User: How does this 70-residue minibinder sit on its target, a hemerythrin domain-containing protein from Nocardia?

Target: MTQPTRTPGAADRARALGKELTAIHNWLRSELSRVATELDNYLTGGAPPTHLQAHCLAFCQALTDHHRSEDRTAFPALSRQFPELAPVLAGLSEDHQFISDILGRMRSLLTTVTPVNAQDVRSELAGLSAIVESHFQWEERRIATALDQLADQNRSSEELFGINPTEPTVRSNPGG

Starting design: NFYDELIDIQTRLFERRMRELNDELEGYLDRAFNHGHHDPDELAQILTDMAHAIDNYAGFLELAAEDRAQ

The two are predicted to dock like this:
């Protein structure tokens, strides 16, 4: 553990948690875009995408874990330090429930992907992408600054947000 | 269909967000008019958030109109 320069202790461990949240959202945006591109390639005559189904299911799980960790860890920490954010956080958690319902329908469609329903999957993905983007932008606008000011700096990004922004999905545990 | 349901969700999100922002704007105007607490960055953020919510919702309605035209 390194304790470099400014104020001893907490300030030396200061993190820009709002920037970490945004980095996680950017990674999720990128993964969603990749799934959409893979599906477009399939719909225009590509080979049936066994990796596409696995990729989309992994994305659904990552987004679910992200929102679950926010609801269970990051949002309660924010609410304890900034009680005035409680209505904002409740609205963000309501967004998570709507997204969770959509992801459930997406998983159901993906388990039965056929040439006939691939366009339905693509249409659902476009709608999901719009709602997720709307949610990410709103969340970032409403809480990123408060996250940067959060006094509890000792929890990992995985504990707070369900994803490690410096090593998302890659070798999180292989030994390096 | 799924797309119509997603539009209904977006409409509910939009209505909630606009109500929240209107309440914030009214609170800001009260602080500025009655207490002298002017904060141009806060006002700009409220108005910008309204614009973003409107743009996002309008874009989703255009997608719904295109889907129903098929």
């Amino acid at each position: 553990m390194t304790q470099p320069t400014r104020t001893p202790g907490a300030a030396d461990r200061a993190r820009a948690l709002g920037k970490e949240l945004t980095a996680i959202h950017n990674w999720l945006r990128s993964e969603l875009s990749r799934v959409a591109t893979e599906l477009d390639n399939y719909l225009t005559g590509g080979a049936p995408p066994t990796h596409l189904q696995a990729h989309c299911l992994a994305f659904c799980q990552a987004l679910t874990d992200h929102h679950r960790s926010e609801d269970r860890t990051a949002f309660p920490a924010l609410s304890r330090q900034f009680p005035e954010l409680a209505p904002v956080l409740a609205g963000l958690s309501e967004d998570h429930q709507f997204i969770s319902d959509i992801l459930g329908r997406m998983r159901s469609l993906l388990t039965t992907v056929t040439p006939v329903n691939a366009q339905d999957v693509r249409s659902e993905l476009a709608g999901l992408s719009a709602i997720v983007e709307s949610h990410f932008q709103w969340e970032e606008r409403r809480i990123a600054t408060a996250l940067d000011q959060l006094a509890d700096q000792n929890r990992s990004s995985e504990e707070l947000f369900g994803i490690n922004p410096t090593e998302p999905t890659v070798r999180s545990n292989p030994g390096g | 269909n799924f797309y119509d349901e997603l539009i209904d969700i977006q409409t509910r999100l939009f209505e909630r967000r606009m109500r929240e922002l209107n309440d914030e704007l009214e609170g800001y105007l009260d602080r500025a008019f009655n207490h002298g607490h002017h904060d141009p960055d806060e006002l700009a953020q409220i108005l910008t958030d309204m614009a973003h919510a409107i743009d996002n919702y309008a874009g989703f309605l255009e997608l719904a109109a295109e889907d129903r035209a098929q």

Advisor: Two binder helices lie against a helical face of the target. On the first, Phe2, Leu6, Ile9, Leu13 and Leu21 form a nonpolar stripe covering target residues that include Phe98, Ile102, Ile131 and Trp138, flanked by salt bridges. The second meets target Ala130, Ser134, Trp138 and Arg141. This design is the initial reference. Every structure, gain, loss and neutral result here is a computed estimate, not a measurement.

User: What happens with tyrosine in place of the binder's Glu24?

Advisor: Predicted binding is reduced. Glu24, on the first helix, forms a salt bridge with target Arg142, which neutral tyrosine cannot do. That may explain the loss, though the variant has no reliable pose.

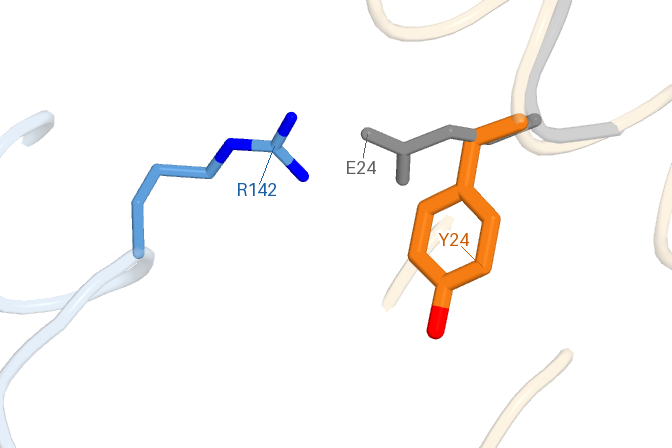
Tyrosine (orange) in place of binder Glu24 (gray) near target Arg142 (blue), with the variant laid onto the reference pose. The close-ups each come from a single predicted structure, whose polar contacts are dashed; a bond that most other predictions lack is treated as absent in the text.

User: And lysine in place of Ile9?

Advisor: It reduces predicted binding. Ile9 rests against target Phe98 and Ile131, a greasy patch that probably disfavors a charge. Where the lysine would lie is uncertain.

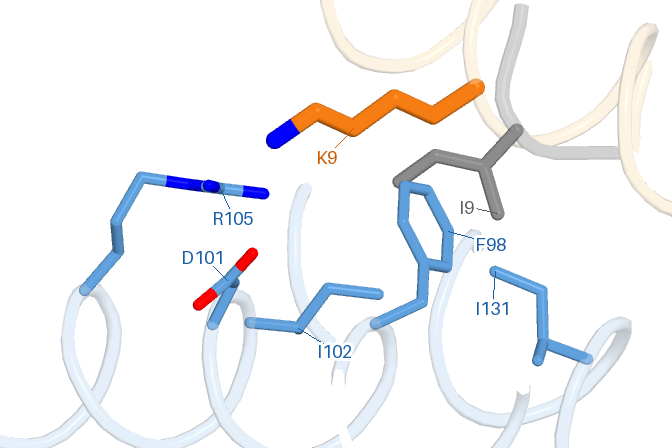
Lysine in place of binder Ile9, with target Phe98, Ile102 and Ile131.

User: What about alanine in place of Leu13?

Advisor: Predicted binding is greatly reduced. Leu13, a turn further along, also leans on target Phe98. Alanine is presumably too short to cover that ring, although this variant cannot be placed with confidence.

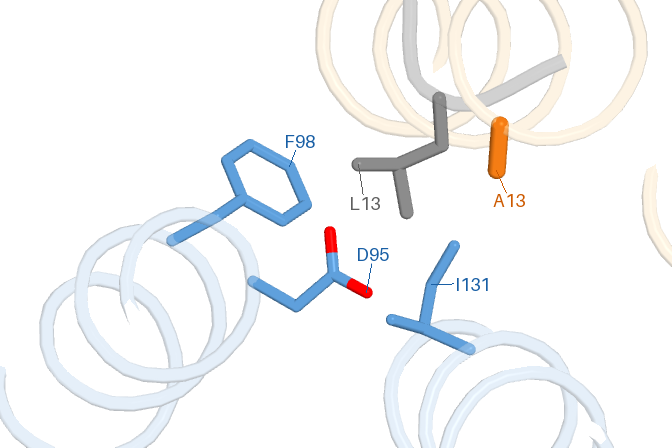
Alanine in place of binder Leu13, with target Asp95, Phe98 and Ile131.

User: Threonine in place of Arg16?

Advisor: This substitution reduces predicted binding. Arg16 pairs with target Glu94 and Asp95 and hydrogen-bonds to the backbone of target Gly91. No dependable pose emerges, but threonine's shorter reach and lack of charge are likely causes.

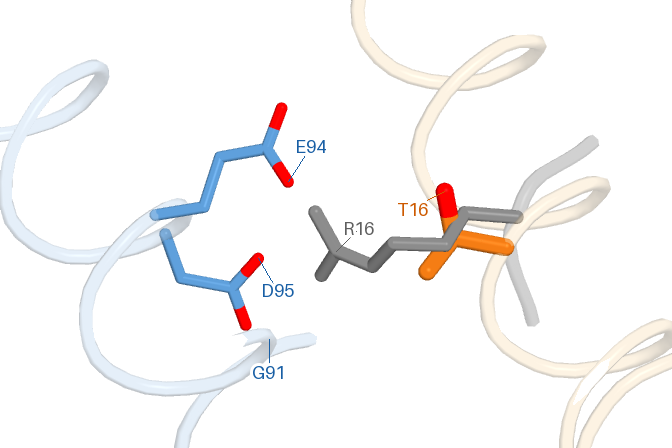
Threonine in place of binder Arg16, with target Gly91, Glu94 and Asp95.

User: On the second helix, what does tryptophan in place of His52 do?

Advisor: Predicted binding is greatly improved, and this variant becomes the reference. Histidine touches and hydrogen-bonds to target Arg141 alone. Tryptophan spreads across target Gln137, Trp138 and Arg141 and hydrogen-bonds to Gln137. Its broader ring plausibly buries more surface, outweighing a lost contact between binder Leu6 and target Ile102.

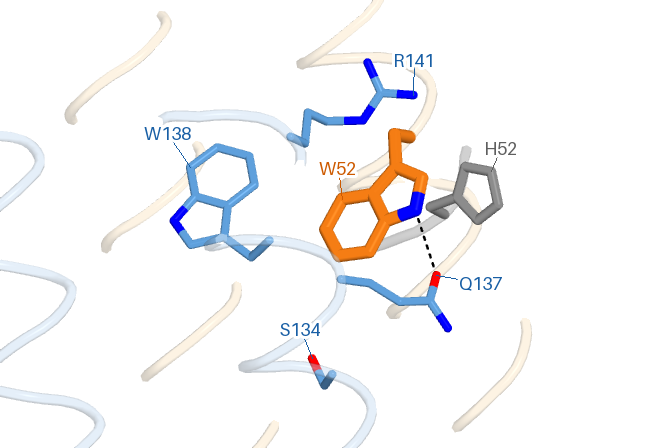
Tryptophan in place of binder His52, with target Gln137, Trp138 and Arg141.

User: And tryptophan in place of Leu21, on the first helix?

Advisor: Here predicted binding is sharply reduced. Leucine nestles against target Trp138, whereas tryptophan finds no lasting partner, perhaps because it is too bulky. A few contacts gained elsewhere do not compensate.

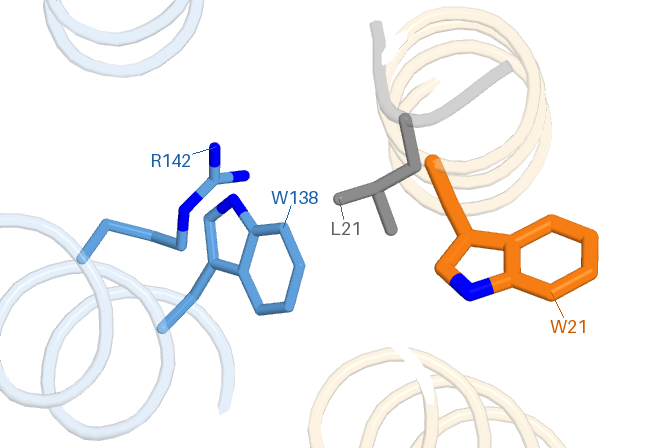
Tryptophan in place of binder Leu21, with target Trp138 and Arg142.

User: How about asparagine in place of Trp52?

Advisor: That greatly reduces predicted binding. Asparagine reaches only target Arg141, and binder Asn56 loses its hydrogen bond to target Ser134. Together with the histidine result, this suggests that the site rewards a large ring.

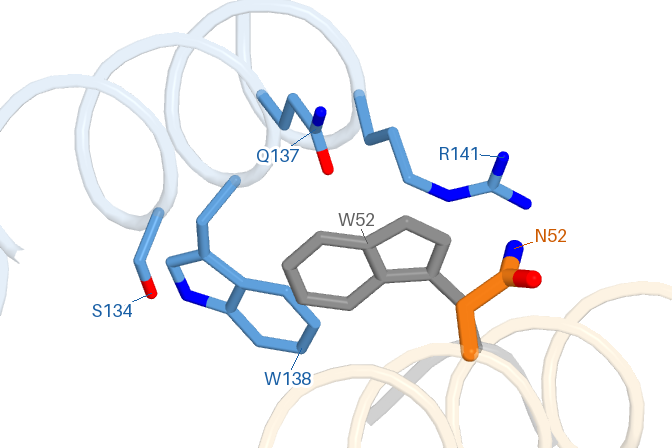
Asparagine in place of binder Trp52, with target Ser134, Gln137, Trp138 and Arg141.

User: Aspartate in place of Glu5?

Advisor: Predicted binding is essentially unchanged, so Glu5 stays. The shorter acid loses the salt bridge to target Arg105, suggesting that this pairing near the start of the first helix contributes little.

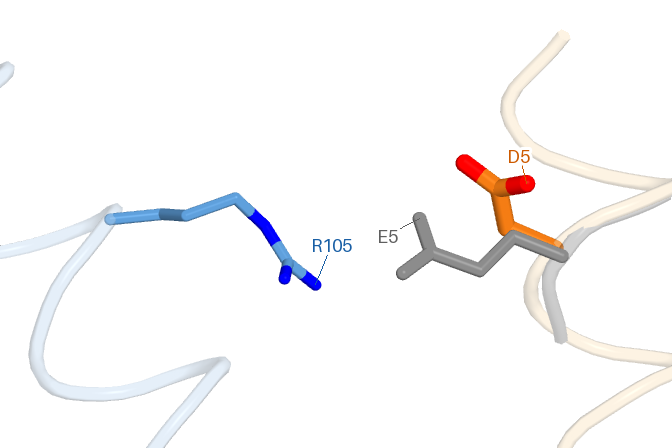
Aspartate in place of binder Glu5, with target Arg105.

User: What about aspartate in place of Pro40?

Advisor: It leaves predicted binding about the same, and proline stays. Neither residue makes steady contact with the target from this spot on the second helix.

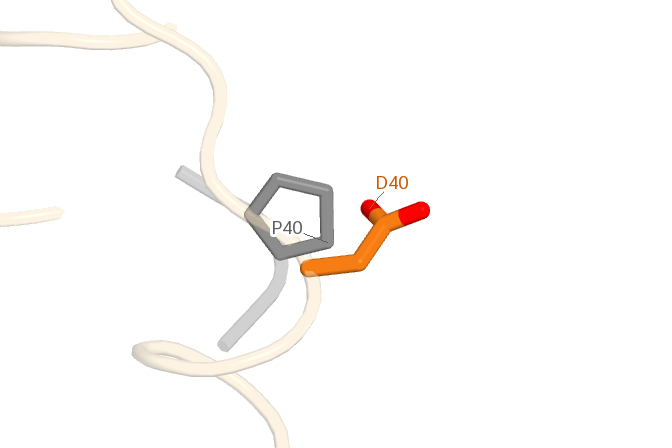
Aspartate in place of binder Pro40, with no target residue close enough to draw.

User: Leucine in place of Gln10?

Advisor: Predicted binding holds about level, and the reference stands. In the reference, this first-helix glutamine only grazes target Ala130, Ile131 and Ser134. Leucine makes a nonpolar contact with Ile131, without evident benefit.

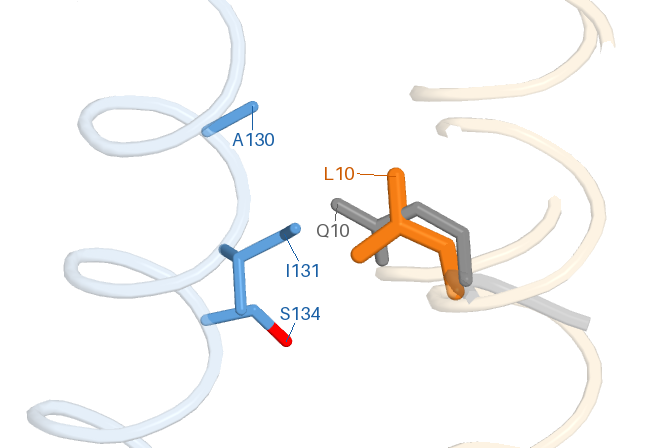
Leucine in place of binder Gln10, with target Ala130, Ile131 and Ser134.

User: And valine in place of Asp49?

Advisor: The variant has reduced predicted binding. From the second helix, Asp49 forms salt bridges with target Arg141 and Arg142. Valine touches target Trp138 instead, apparently a poor trade for pairing with two positive charges.

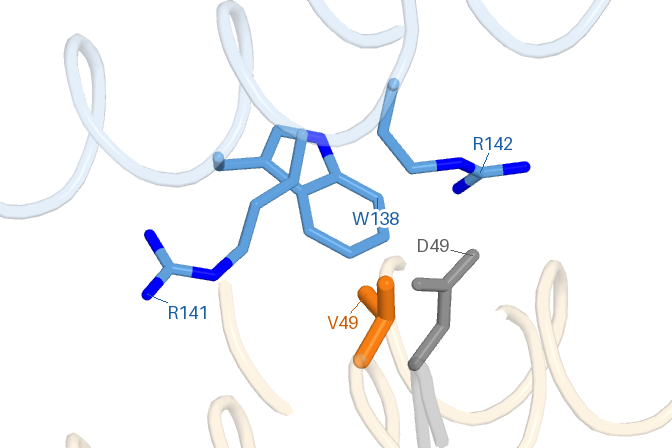
Valine in place of binder Asp49, with target Trp138, Arg141 and Arg142.

User: What about leucine in place of Glu20?

Advisor: Predicted binding is improved, making this the reference, with both Leu20 and Trp52. The first helix gives up a salt bridge to target Arg142 for nonpolar contact with target Pro87. Binder Phe2 also gains contact with target Arg105, and binder Tyr3 and Phe60 with target Gly127. The acid may be dispensable because binder Glu24 and Asp49 still pair with that Arg142.

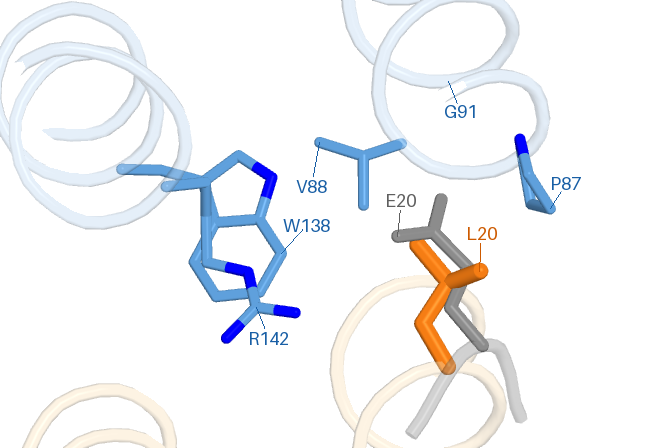
Leucine in place of binder Glu20, with target Pro87, Val88 and Arg142.

User: Lysine in place of Leu21?

Advisor: Predicted binding is greatly reduced. Lysine still touches target Trp138, but binder Asp49 loses its bridge to target Arg142, and the contacts just gained by binder Phe2 and Tyr3 disappear. A positive charge near that arginine is probably unfavorable. Given the tryptophan result, this position seems to need a medium-sized nonpolar residue.

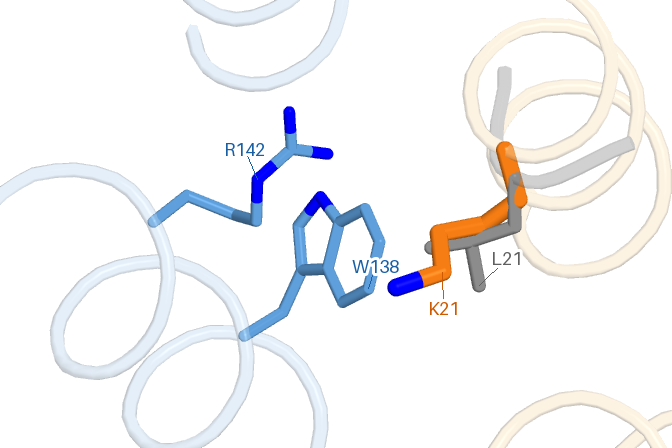
Lysine in place of binder Leu21, with target Trp138 and Arg142.

User: How does tyrosine in place of Gln10 fare?

Advisor: Predicted binding is roughly unchanged, so glutamine remains. Tyrosine presses against target Ile131 and Ser134, which glutamine merely brushes, and hydrogen-bonds to the serine. Losses elsewhere may offset this: binder Arg17 parts from target Asp95, and binder Phe60 from target Gly127 and Ile131.

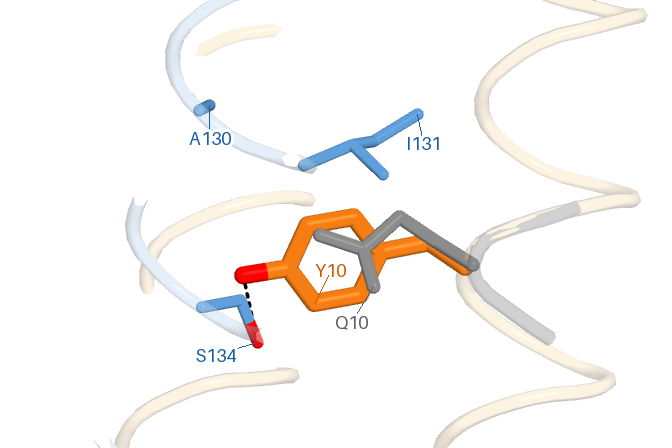
Tyrosine in place of binder Gln10, with target Ala130, Ile131 and Ser134.

User: Tryptophan in place of Phe60?

Advisor: This reduces predicted binding. Phe60, on the second helix, lies across target Gly127, Ala130 and Ile131, while tryptophan keeps only Ala130. Binder Tyr3 and Asp67 also lose contacts, though binder Phe2 and Arg16 gain some. The larger ring may fit poorly so close to the target helix.

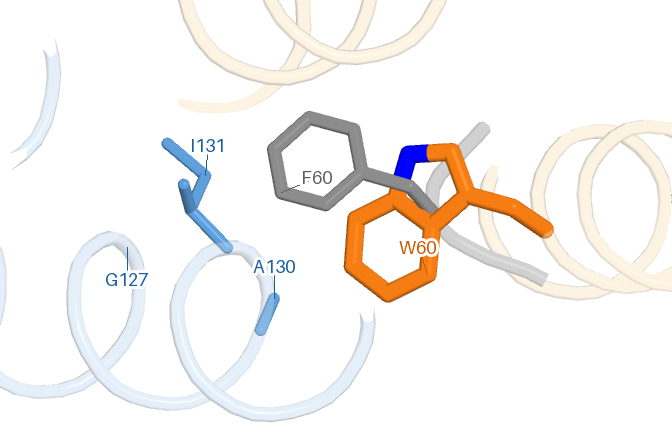
Tryptophan in place of binder Phe60, with target Gly127, Ala130 and Ile131.

User: What does aspartate in place of Glu5 do in the current reference?

Advisor: Again predicted binding is about the same, and Glu5 stays. This time aspartate keeps the bridge to target Arg105, and binder Arg16 adds packing against target Glu94, with no clear payoff.

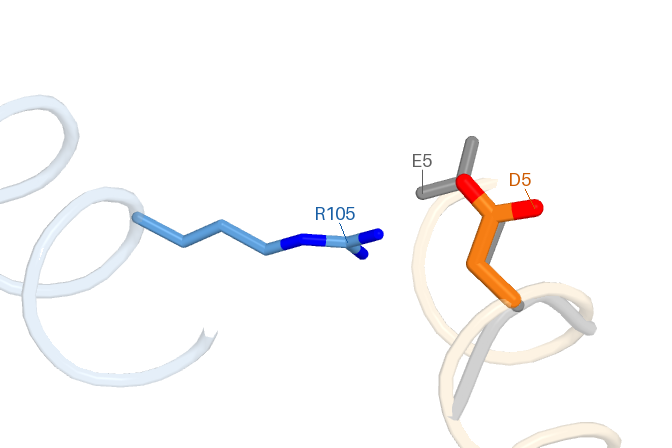
Aspartate in place of binder Glu5, with target Arg105.

User: And glutamine in place of Glu5?

Advisor: The substitution leaves predicted binding essentially unchanged and is not kept. A hydrogen bond to target Arg105 replaces the salt bridge, so charge appears optional here.

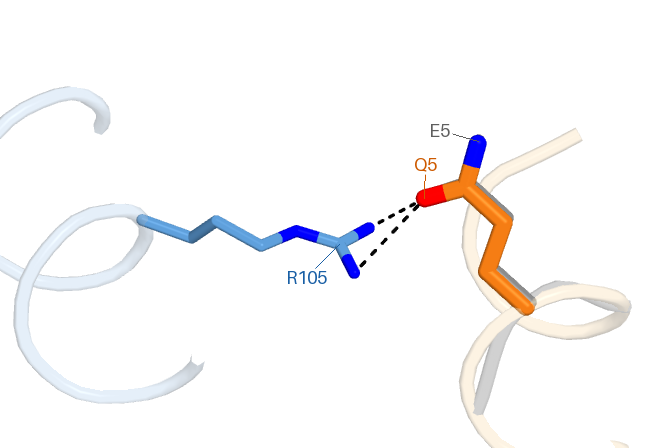
Glutamine in place of binder Glu5, with target Arg105.

User: Which design is best overall?

Advisor: The one with leucine in place of Glu20 and tryptophan in place of His52. Its predicted binding is greatly improved over the start, and its interface is modelled with confidence.

Final design: NFYDELIDIQTRLFERRMRLLNDELEGYLDRAFNHGHHDPDELAQILTDMAWAIDNYAGFLELAAEDRAQ

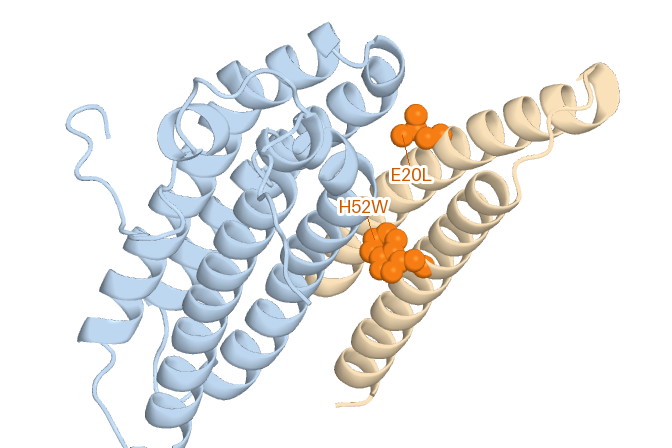
The final complex, with the target pale blue, the binder pale orange, and binder Leu20 and Trp52 as orange spheres.

User: What does this target want from a binder?

Advisor: The predictions favor a fitted nonpolar core: binder Ile9 and Leu13 on target Phe98, leucine at binder position 20 on target Pro87, and binder Leu21 on target Trp138. On the second helix they favor tryptophan at 52, spanning target Gln137, Trp138 and Arg141, and phenylalanine at 60. Around that core, they favor arginine at binder position 16 facing target Glu94 and Asp95, and acids at binder positions 24 and 49 facing target Arg142.

Binder positions 5, 10 and 40 tolerate the substitutions tried. The predictions disfavor lysine at 9 or 21, smaller side chains at 13 or 52, tryptophan at 21 or 60, and the neutral replacements tried at 16, 24 and 49.